The target is a bacterial sulfurtransferase of the TusA family.

Target sequence: MDVKEDHLLDARGLKCPMPSVKTALALEQLESGGIVKVIIDDPVSRNDLPQWVKGNGHHVLGIEEKDDCVEVYVKKGGG

Starting antibody Fv, numbered sequentially along each chain: VH: EVQLLESGGDLIQPGGSLRLSCAASGVTISEYYMSWVRQAPGKGLEWVSIILRSGEAFYADSVKGRFTISRDNSKNTLYLQMHSLRAEDTAVYYCARLTLSLSMDVWGKGTTVTVSS VL: DIVMTQSPSFLSASVGDRVTITCRASQGISSDLAWYQQKPGKAPKLLIQAASTLQSGVPSRFSGSGSGTEFTLTISSLQPEDFATYYCQQHYQMPFTFGQGTKVEIK

This is the structural model for those sequences.
Amino acid sequence: MDVKEDHLLDARGLKCPMPSVKTALALEQLESGGIVKVIIDDPVSRNDLPQWVKGNGHHVLGIEEKDDCVEVYVKKGGG
Amino acid sequence: EVQLLESGGDLIQPGGSLRLSCAASGVTISEYYMSWVRQAPGKGLEWVSIILRSGEAFYADSVKGRFTISRDNSKNTLYLQMHSLRAEDTAVYYCARLTLSLSMDVWGKGTTVTVSS
Amino acid sequence: DIVMTQSPSFLSASVGDRVTITCRASQGISSDLAWYQQKPGKAPKLLIQAASTLQSGVPSRFSGSGSGTEFTLTISSLQPEDFATYYCQQHYQMPFTFGQGTKVEIK
């Protein structure tokens, strides 16, 4: 996925719900349309983070699978 | 100036129910993560619960299923609904506002809950 | 749960002393640690967030350092108003656990 993020959130080592909590906090610091790249390795958060993003009015632009982690690109929705 | 004021603490028997309130002024609580923290007599601090801006809530295992954190945005008030109270729930209960780093930068004065036969 | 262990639990010191309190986490918590001061009958007061960031309005004699598993709070020159109990808290993982506290008393 060739998307330039405005902020990188390395959430490896964090367990549910902390990747979602940290993503929420990162999005607070951005204007609408801002992009956070979130790196997670928690199996539960792999499913939960995209659902949280959509449920909170944000957009999942893409998900890139890596050997040991998942990179989720999140676009801040309108407030 | 930001102020938090807890109320609703009381003496209650085991198995009873109680609702704590945290009235806020100088701040809109729906714009922040908010927590409850308690302190048993002569003991340290124990995190109890958090409510996110989304309204999503999380709890310490010791209170999960018995306590519910909520807020009423029209009244700018945070709540802790407590059921099935036990002696170990005896504590001063504080509400607190969280910073973006999840530290607690504003605390209320506390309200005392005593669970005793 | 992440266990936070403070050392010492009790400290006797004189005005003007340099005081160091340590906080050790049972697993790595990055810099997700706060320090609080609490006086008897009062609510805790935030001193340090993110392991080392001094909270606005807190005197510069307070400082925090560390990352991973070991953290310190330092008071460079103890003042009469600094006699209190100090707590660390991690917010890396729920539940957000506190250390057991360090009581600083006048010698």

All structures and binding effects here are computed, not measured.

## Step 1: VH 52 and 58

Phenylalanine goes in place of VH Leu52, which grazes target Val21, and leucine in place of VH Phe58, which rests on target Pro17. The pair is predicted to be very unfavorable for binding. No reliable pose emerges, so the cause is unclear.

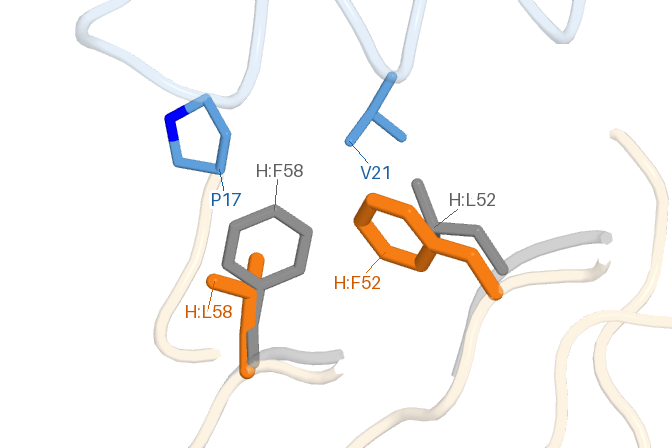
VH Phe58 to leucine and Leu52 to phenylalanine near Pro17 and Val21, with old side chains gray, new ones orange and target residues blue. These views use one predicted model apiece and draw its polar contacts as dashes; a bond that most other predictions lack is treated as absent in the text.

## Step 2: VL 32, 91 and 94

VL takes glutamate in place of Asp32, tyrosine in place of His91 and leucine in place of Met94. The originals respectively pair with target Lys22, brush target Met18 and Lys22, and cover target Pro17 and Met18. Compared with the incumbent, this is predicted to reduce affinity. The salt bridge survives and VL Gln93 reaches target Lys15, but VL Phe96 loses target Met18 and VH Leu102 loses target Val21, suggesting disturbed hydrophobic packing.

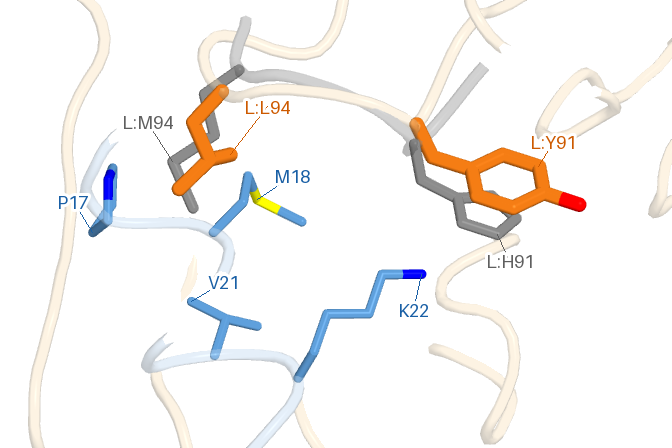
VL Met94 to leucine and His91 to tyrosine, with target Pro17, Met18, Val21 and Lys22.

## Step 3: VH 58, VL 92

Tyrosine goes in place of VH Phe58, on target Pro17, and arginine in place of VL Tyr92, which lies against target Gly13 and Leu14 and hydrogen-bonds to the Gly13 backbone. The model says the interface stays about as strong. The new tyrosine keeps the proline contact, while arginine retains Leu14 and bonds to the target's Arg12 backbone, plausibly an even trade.

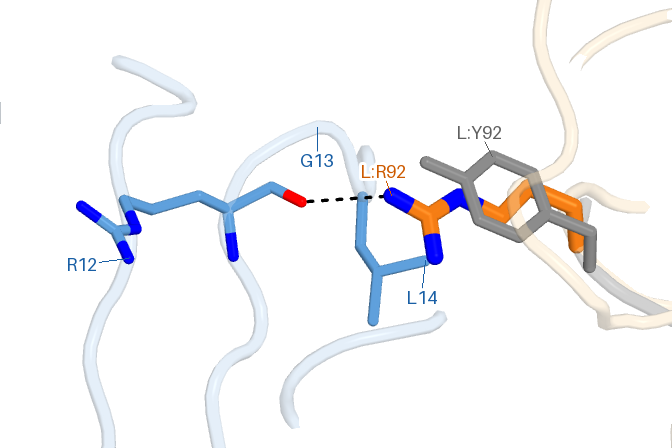
VL Tyr92 to arginine, with target Arg12, Gly13 and Leu14.

## Step 4: VH 54, VL 96

Next come arginine in place of VH Ser54, which skims target Asn56, and methionine in place of VL Phe96, which presses on target Met18. Predicted affinity: much worse. Arginine settles against Asn56, but methionine finds no lasting contact. The missing ring may matter, though arginine could share the blame.

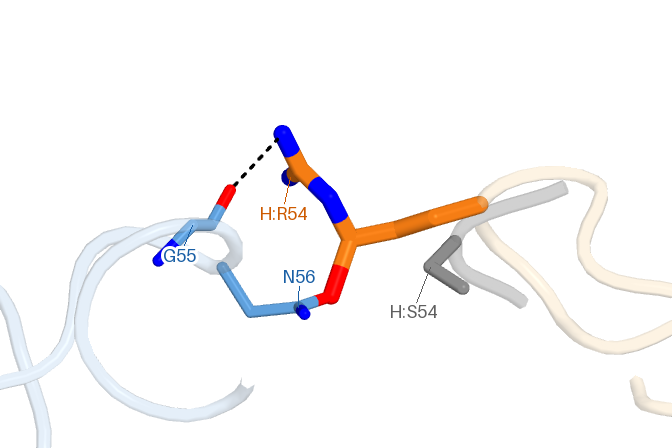
VH Ser54 to arginine, with target Gly55 and Asn56.

## Step 5: VH 53, VL 92

Let's talk about isoleucine in place of VH Arg53, which salt-bridges target Glu28, and proline in place of VL Tyr92, on the target's Gly13 loop. They hurt predicted binding badly. Isoleucine touches Glu28 but cannot pair with its charge, and proline loses the backbone hydrogen bond. The pose shifts, probably because two anchors go at once.

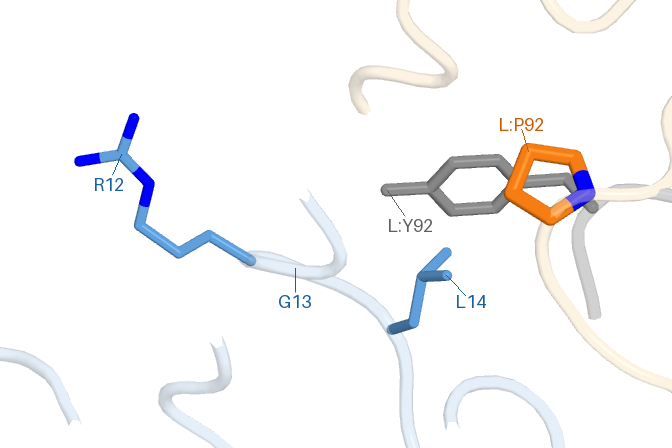
VL Tyr92 to proline, with target Arg12, Gly13 and Leu14.

## Step 6: VH 33 and 58, VL 31

Glutamine goes in place of VH Tyr33, on target Leu25, tyrosine in place of VH Phe58, on target Pro17, and threonine in place of VL Ser31, which has no stable contact. The model suggests affinity ends up higher, and this becomes the incumbent. Glutamine keeps Leu25, tyrosine adds target Val21 as VH Leu102 releases it, and VH Glu56 leans on target Trp52. Threonine stays out of contact. Better fit around VH CDR2 may explain the gain.

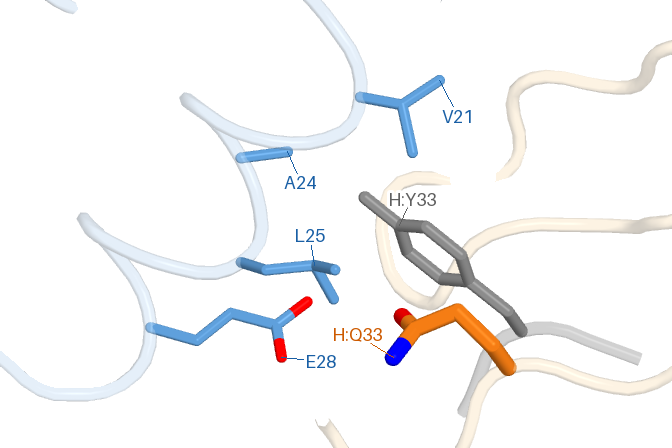
VH Tyr33 to glutamine, with target Val21, Ala24, Leu25 and Glu28.

## Step 7: VH 100 and 102

Phenylalanine goes in place of both VH Leu100, against target Gln29, and VH Leu102, against target Leu25. The result is computed to be strongly unfavorable. Both rings meet Leu25, and one also reaches target Val21, while VH Gln33 loses Leu25 and VH Glu56 eases off target Trp52. The rings may crowd this helix face.

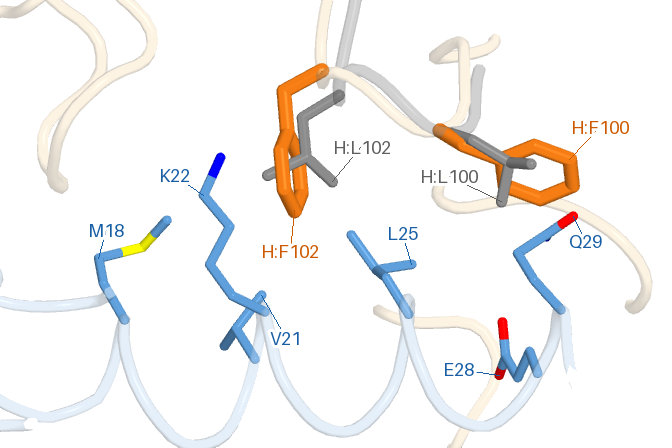
VH Leu100 and Leu102 to phenylalanine, with target Val21, Leu25 and Gln29.

## Step 8: VH 54, VL 92

Leucine in place of VH Ser54, beside target Asn56, accompanies tryptophan in place of VL Tyr92, on target Gly13 and Leu14. These are predicted to roughly preserve affinity, and the incumbent stays. Leucine makes no steady contact, while tryptophan, another aromatic hydrogen-bond donor, reproduces tyrosine's interactions.

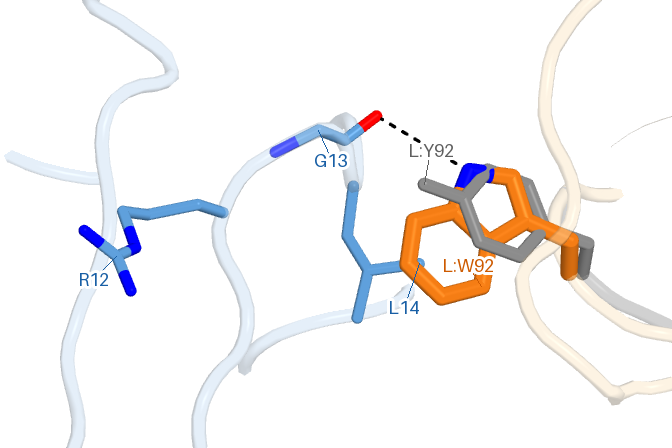
VL Tyr92 to tryptophan, with target Arg12, Gly13 and Leu14.

## Step 9: VH 33 and 54, VL 32

The replacements are lysine in place of VH Gln33, tyrosine in place of VH Ser54 and glutamate in place of VL Asp32, at target Leu25, Asn56 and Lys22 respectively. The model says they weaken the interface. Lysine keeps Leu25 and adds a salt bridge to target Glu28, glutamate keeps its own, and tyrosine finds no partner. These contacts don't explain the decline.

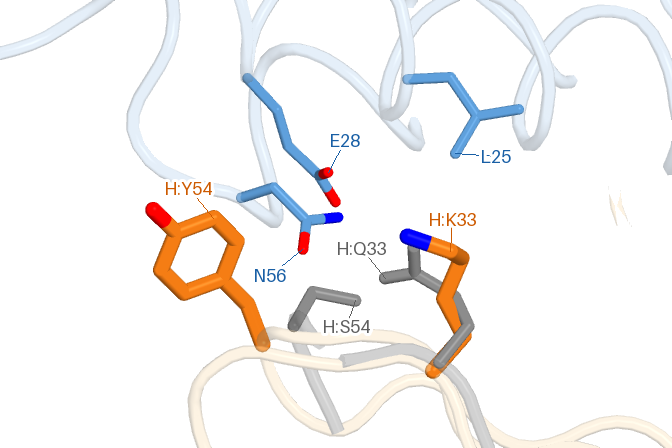
VH Gln33 to lysine and Ser54 to tyrosine, with target Leu25, Glu28 and Asn56.

## Step 10: VH 58 and 100, VL 92

Valine goes in place of VH Tyr58, on target Pro17 and Val21, and histidine in place of both VH Leu100, on target Gln29, and VL Tyr92, bonded to target Gly13. Modelled affinity: far lower. VH His100 adds target Leu25, but valine misses Val21, VL His92 drops the backbone bond, and VH Glu56 loses its bond to target Trp52. The losses probably accumulate.

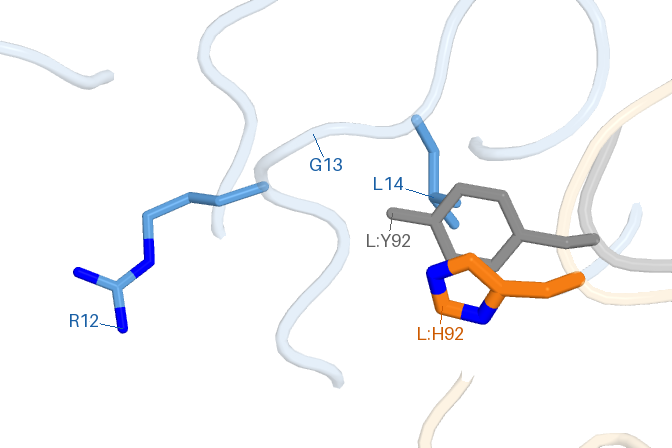
VL Tyr92 to histidine, with target Arg12, Gly13 and Leu14.

## Step 11: VH 54, VL 92

Consider lysine in place of VH Ser54, near target Asn56, with leucine in place of VL Tyr92, on target Gly13 and Leu14. Predicted binding suffers heavily. Lysine only brushes Asn56, and leucine keeps Leu14 but has no side-chain donor. As in step 4, a positive charge sits next to VH Arg53, which may contribute.

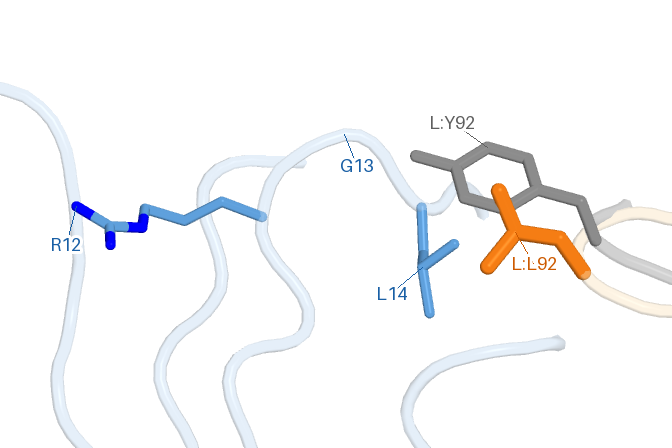
VL Tyr92 to leucine, with target Arg12, Gly13 and Leu14.

## Step 12: VH 54, VL 32 and 96

Phenylalanine goes in place of VH Ser54, glutamate in place of VL Asp32 and tyrosine in place of VL Phe96, facing target Asn56, Lys22 and Met18 respectively. The model suggests lower affinity. Phenylalanine reaches target Glu28 and the others keep their partners, leaving no obvious cause. VL Glu32 is common to three setbacks, though never tested alone.

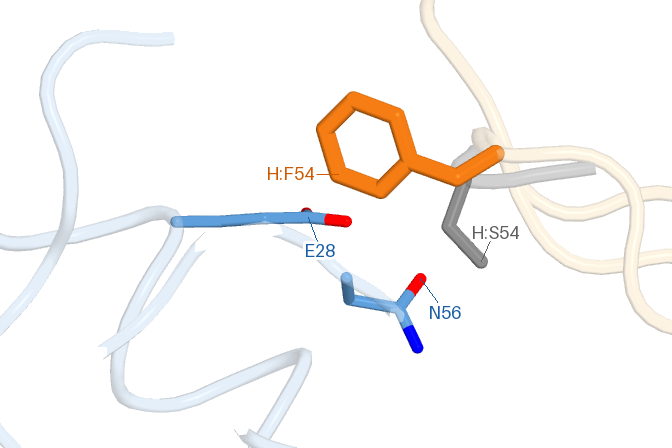
VH Ser54 to phenylalanine, with target Glu28 and Asn56.

## Step 13: VH 54 and 58, VL 92

Here we have asparagine in place of VH Ser54, near target Asn56, phenylalanine in place of VH Tyr58, on target Pro17 and Val21, and glutamine in place of VL Tyr92, bonded to target Gly13. The set is predicted to be about neutral and is not kept. Asparagine grazes target Ala24, Trp52 and Asn56, and phenylalanine holds both contacts. Glutamine retains only target Leu14, so the backbone bond appears dispensable here.

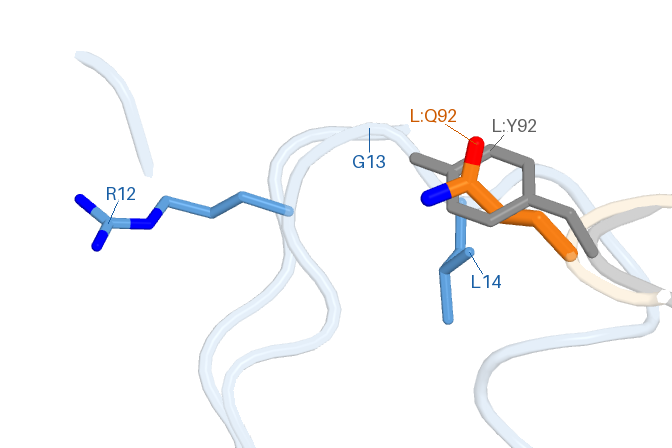
VL Tyr92 to glutamine, with target Arg12, Gly13 and Leu14.

## Step 14: VH 58, VL 92 and 94

Isoleucine goes in place of both VH Tyr58, on target Pro17 and Val21, and VL Met94, on target Pro17 and Met18, with tryptophan in place of VL Tyr92, on target Gly13 and Leu14. This is predicted to reduce affinity sharply. Both isoleucines keep only Pro17, and tryptophan only Leu14. Since step 8 tolerates tryptophan, the shorter, branched isoleucines are likelier causes.

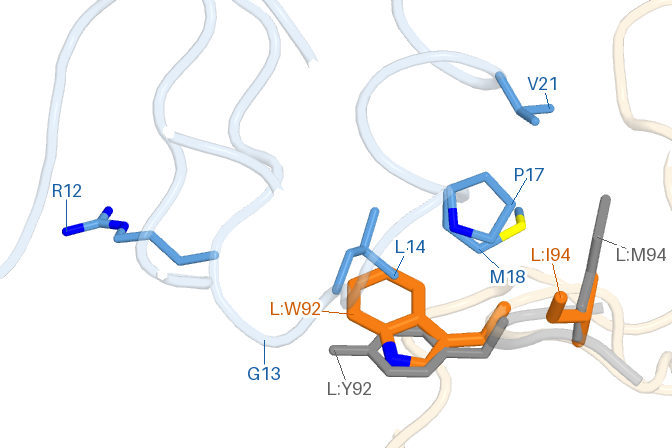
VL Tyr92 to tryptophan and Met94 to isoleucine, with target Gly13, Leu14, Pro17 and Met18.

## Step 15: VH 56, VL 92

Aspartate goes in place of VH Glu56, which touches and hydrogen-bonds to target Trp52, and arginine in place of VL Tyr92, bonded to target Gly13. The model says the interface strengthens, and both carry forward. Aspartate bonds to target Trp52 and Asn56, and arginine to the target's Arg12 backbone, although VL Asp32 loses target Lys22. Arginine brings no evident gain in step 3, hinting that the shorter acid helps.

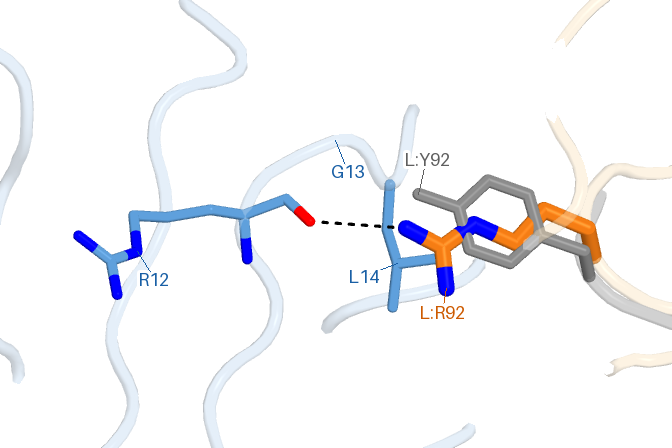
VL Tyr92 to arginine, with target Arg12, Gly13 and Leu14.

## Step 16: VH 54 and 100

Glycine goes in place of VH Ser54, beside target Asn56, and arginine in place of VH Leu100, against target Gln29. Predicted affinity: improved, giving a new incumbent. Glycine makes no firm contact and arginine only skims target Leu25 and Gln29, but VL Gln93 now hydrogen-bonds to the backbone of target Gly13 and Lys15. The benefit may be indirect, through subtle reseating.

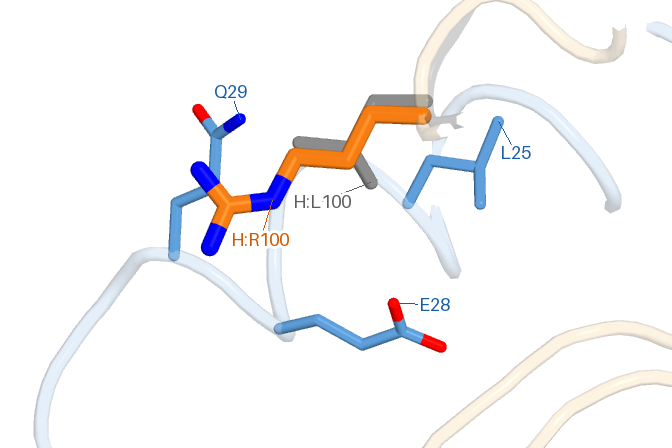
VH Leu100 to arginine, with target Leu25, Glu28 and Gln29.

## Step 17: VH 53, VL 92

Take tyrosine in place of both VH Arg53, against target Glu28, and VL Arg92, bonded to target Arg12. This hurts predicted binding. VH Tyr53 still touches Glu28 and VL Tyr92 regains target Gly13, but VL Gln93 loses both backbone bonds. That loss, or removing the positive charge near Glu28, could be responsible.

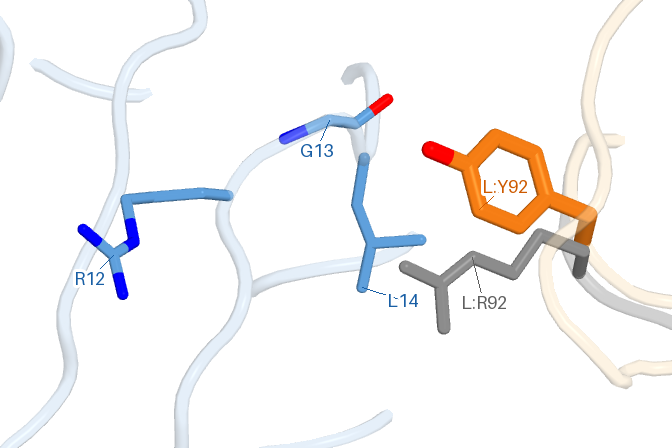
VL Arg92 to tyrosine, with target Arg12, Gly13 and Leu14.

## What this target wants

The best design comes from step 16 and is predicted to bind far better than the start, with a confidently modelled interface. It carries VH Gln33, Gly54, Asp56, Tyr58 and Arg100, plus VL Thr31 and Arg92.

Final sequence: VH: EVQLLESGGDLIQPGGSLRLSCAASGVTISEYQMSWVRQAPGKGLEWVSIILRGGDAYYADSVKGRFTISRDNSKNTLYLQMHSLRAEDTAVYYCARLTRSLSMDVWGKGTTVTVSS VL: DIVMTQSPSFLSASVGDRVTITCRASQGISTDLAWYQQKPGKAPKLLIQAASTLQSGVPSRFSGSGSGTEFTLTISSLQPEDFATYYCQQHRQMPFTFGQGTKVEIK

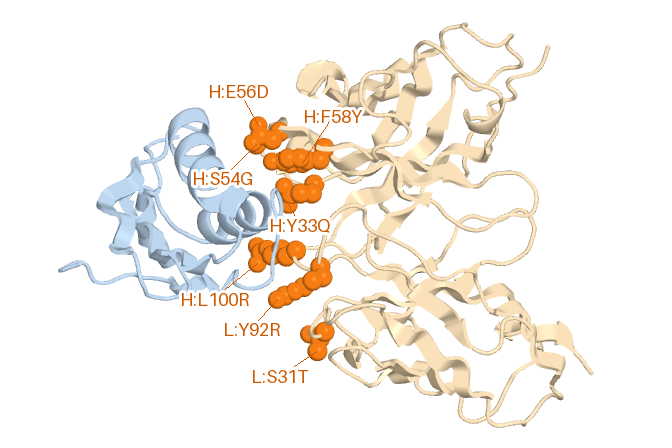
The final complex, with the target pale blue, the binder pale orange and changed side chains as orange spheres.

The predictions favor covering the target's Pro17, Met18, Val21 and Leu25 with an aromatic ring at VH 58, leucines at VH 52 and 102, VH Gln33, and VL Met94 and Phe96. Around that patch they favor polar partners: VH Arg53 by target Glu28, VH Asp56 for target Trp52 and Asn56, and VL Arg92 and Gln93 for the target's backbone from Arg12 to Lys15.

Replacements always come in groups, so individual verdicts remain inferences. Still, the predictions argue against aliphatic residues at VH 58, paired rings at VH 100 and 102, positive or aromatic residues at VH 54, replacing VH Arg53, and lengthening VL Asp32.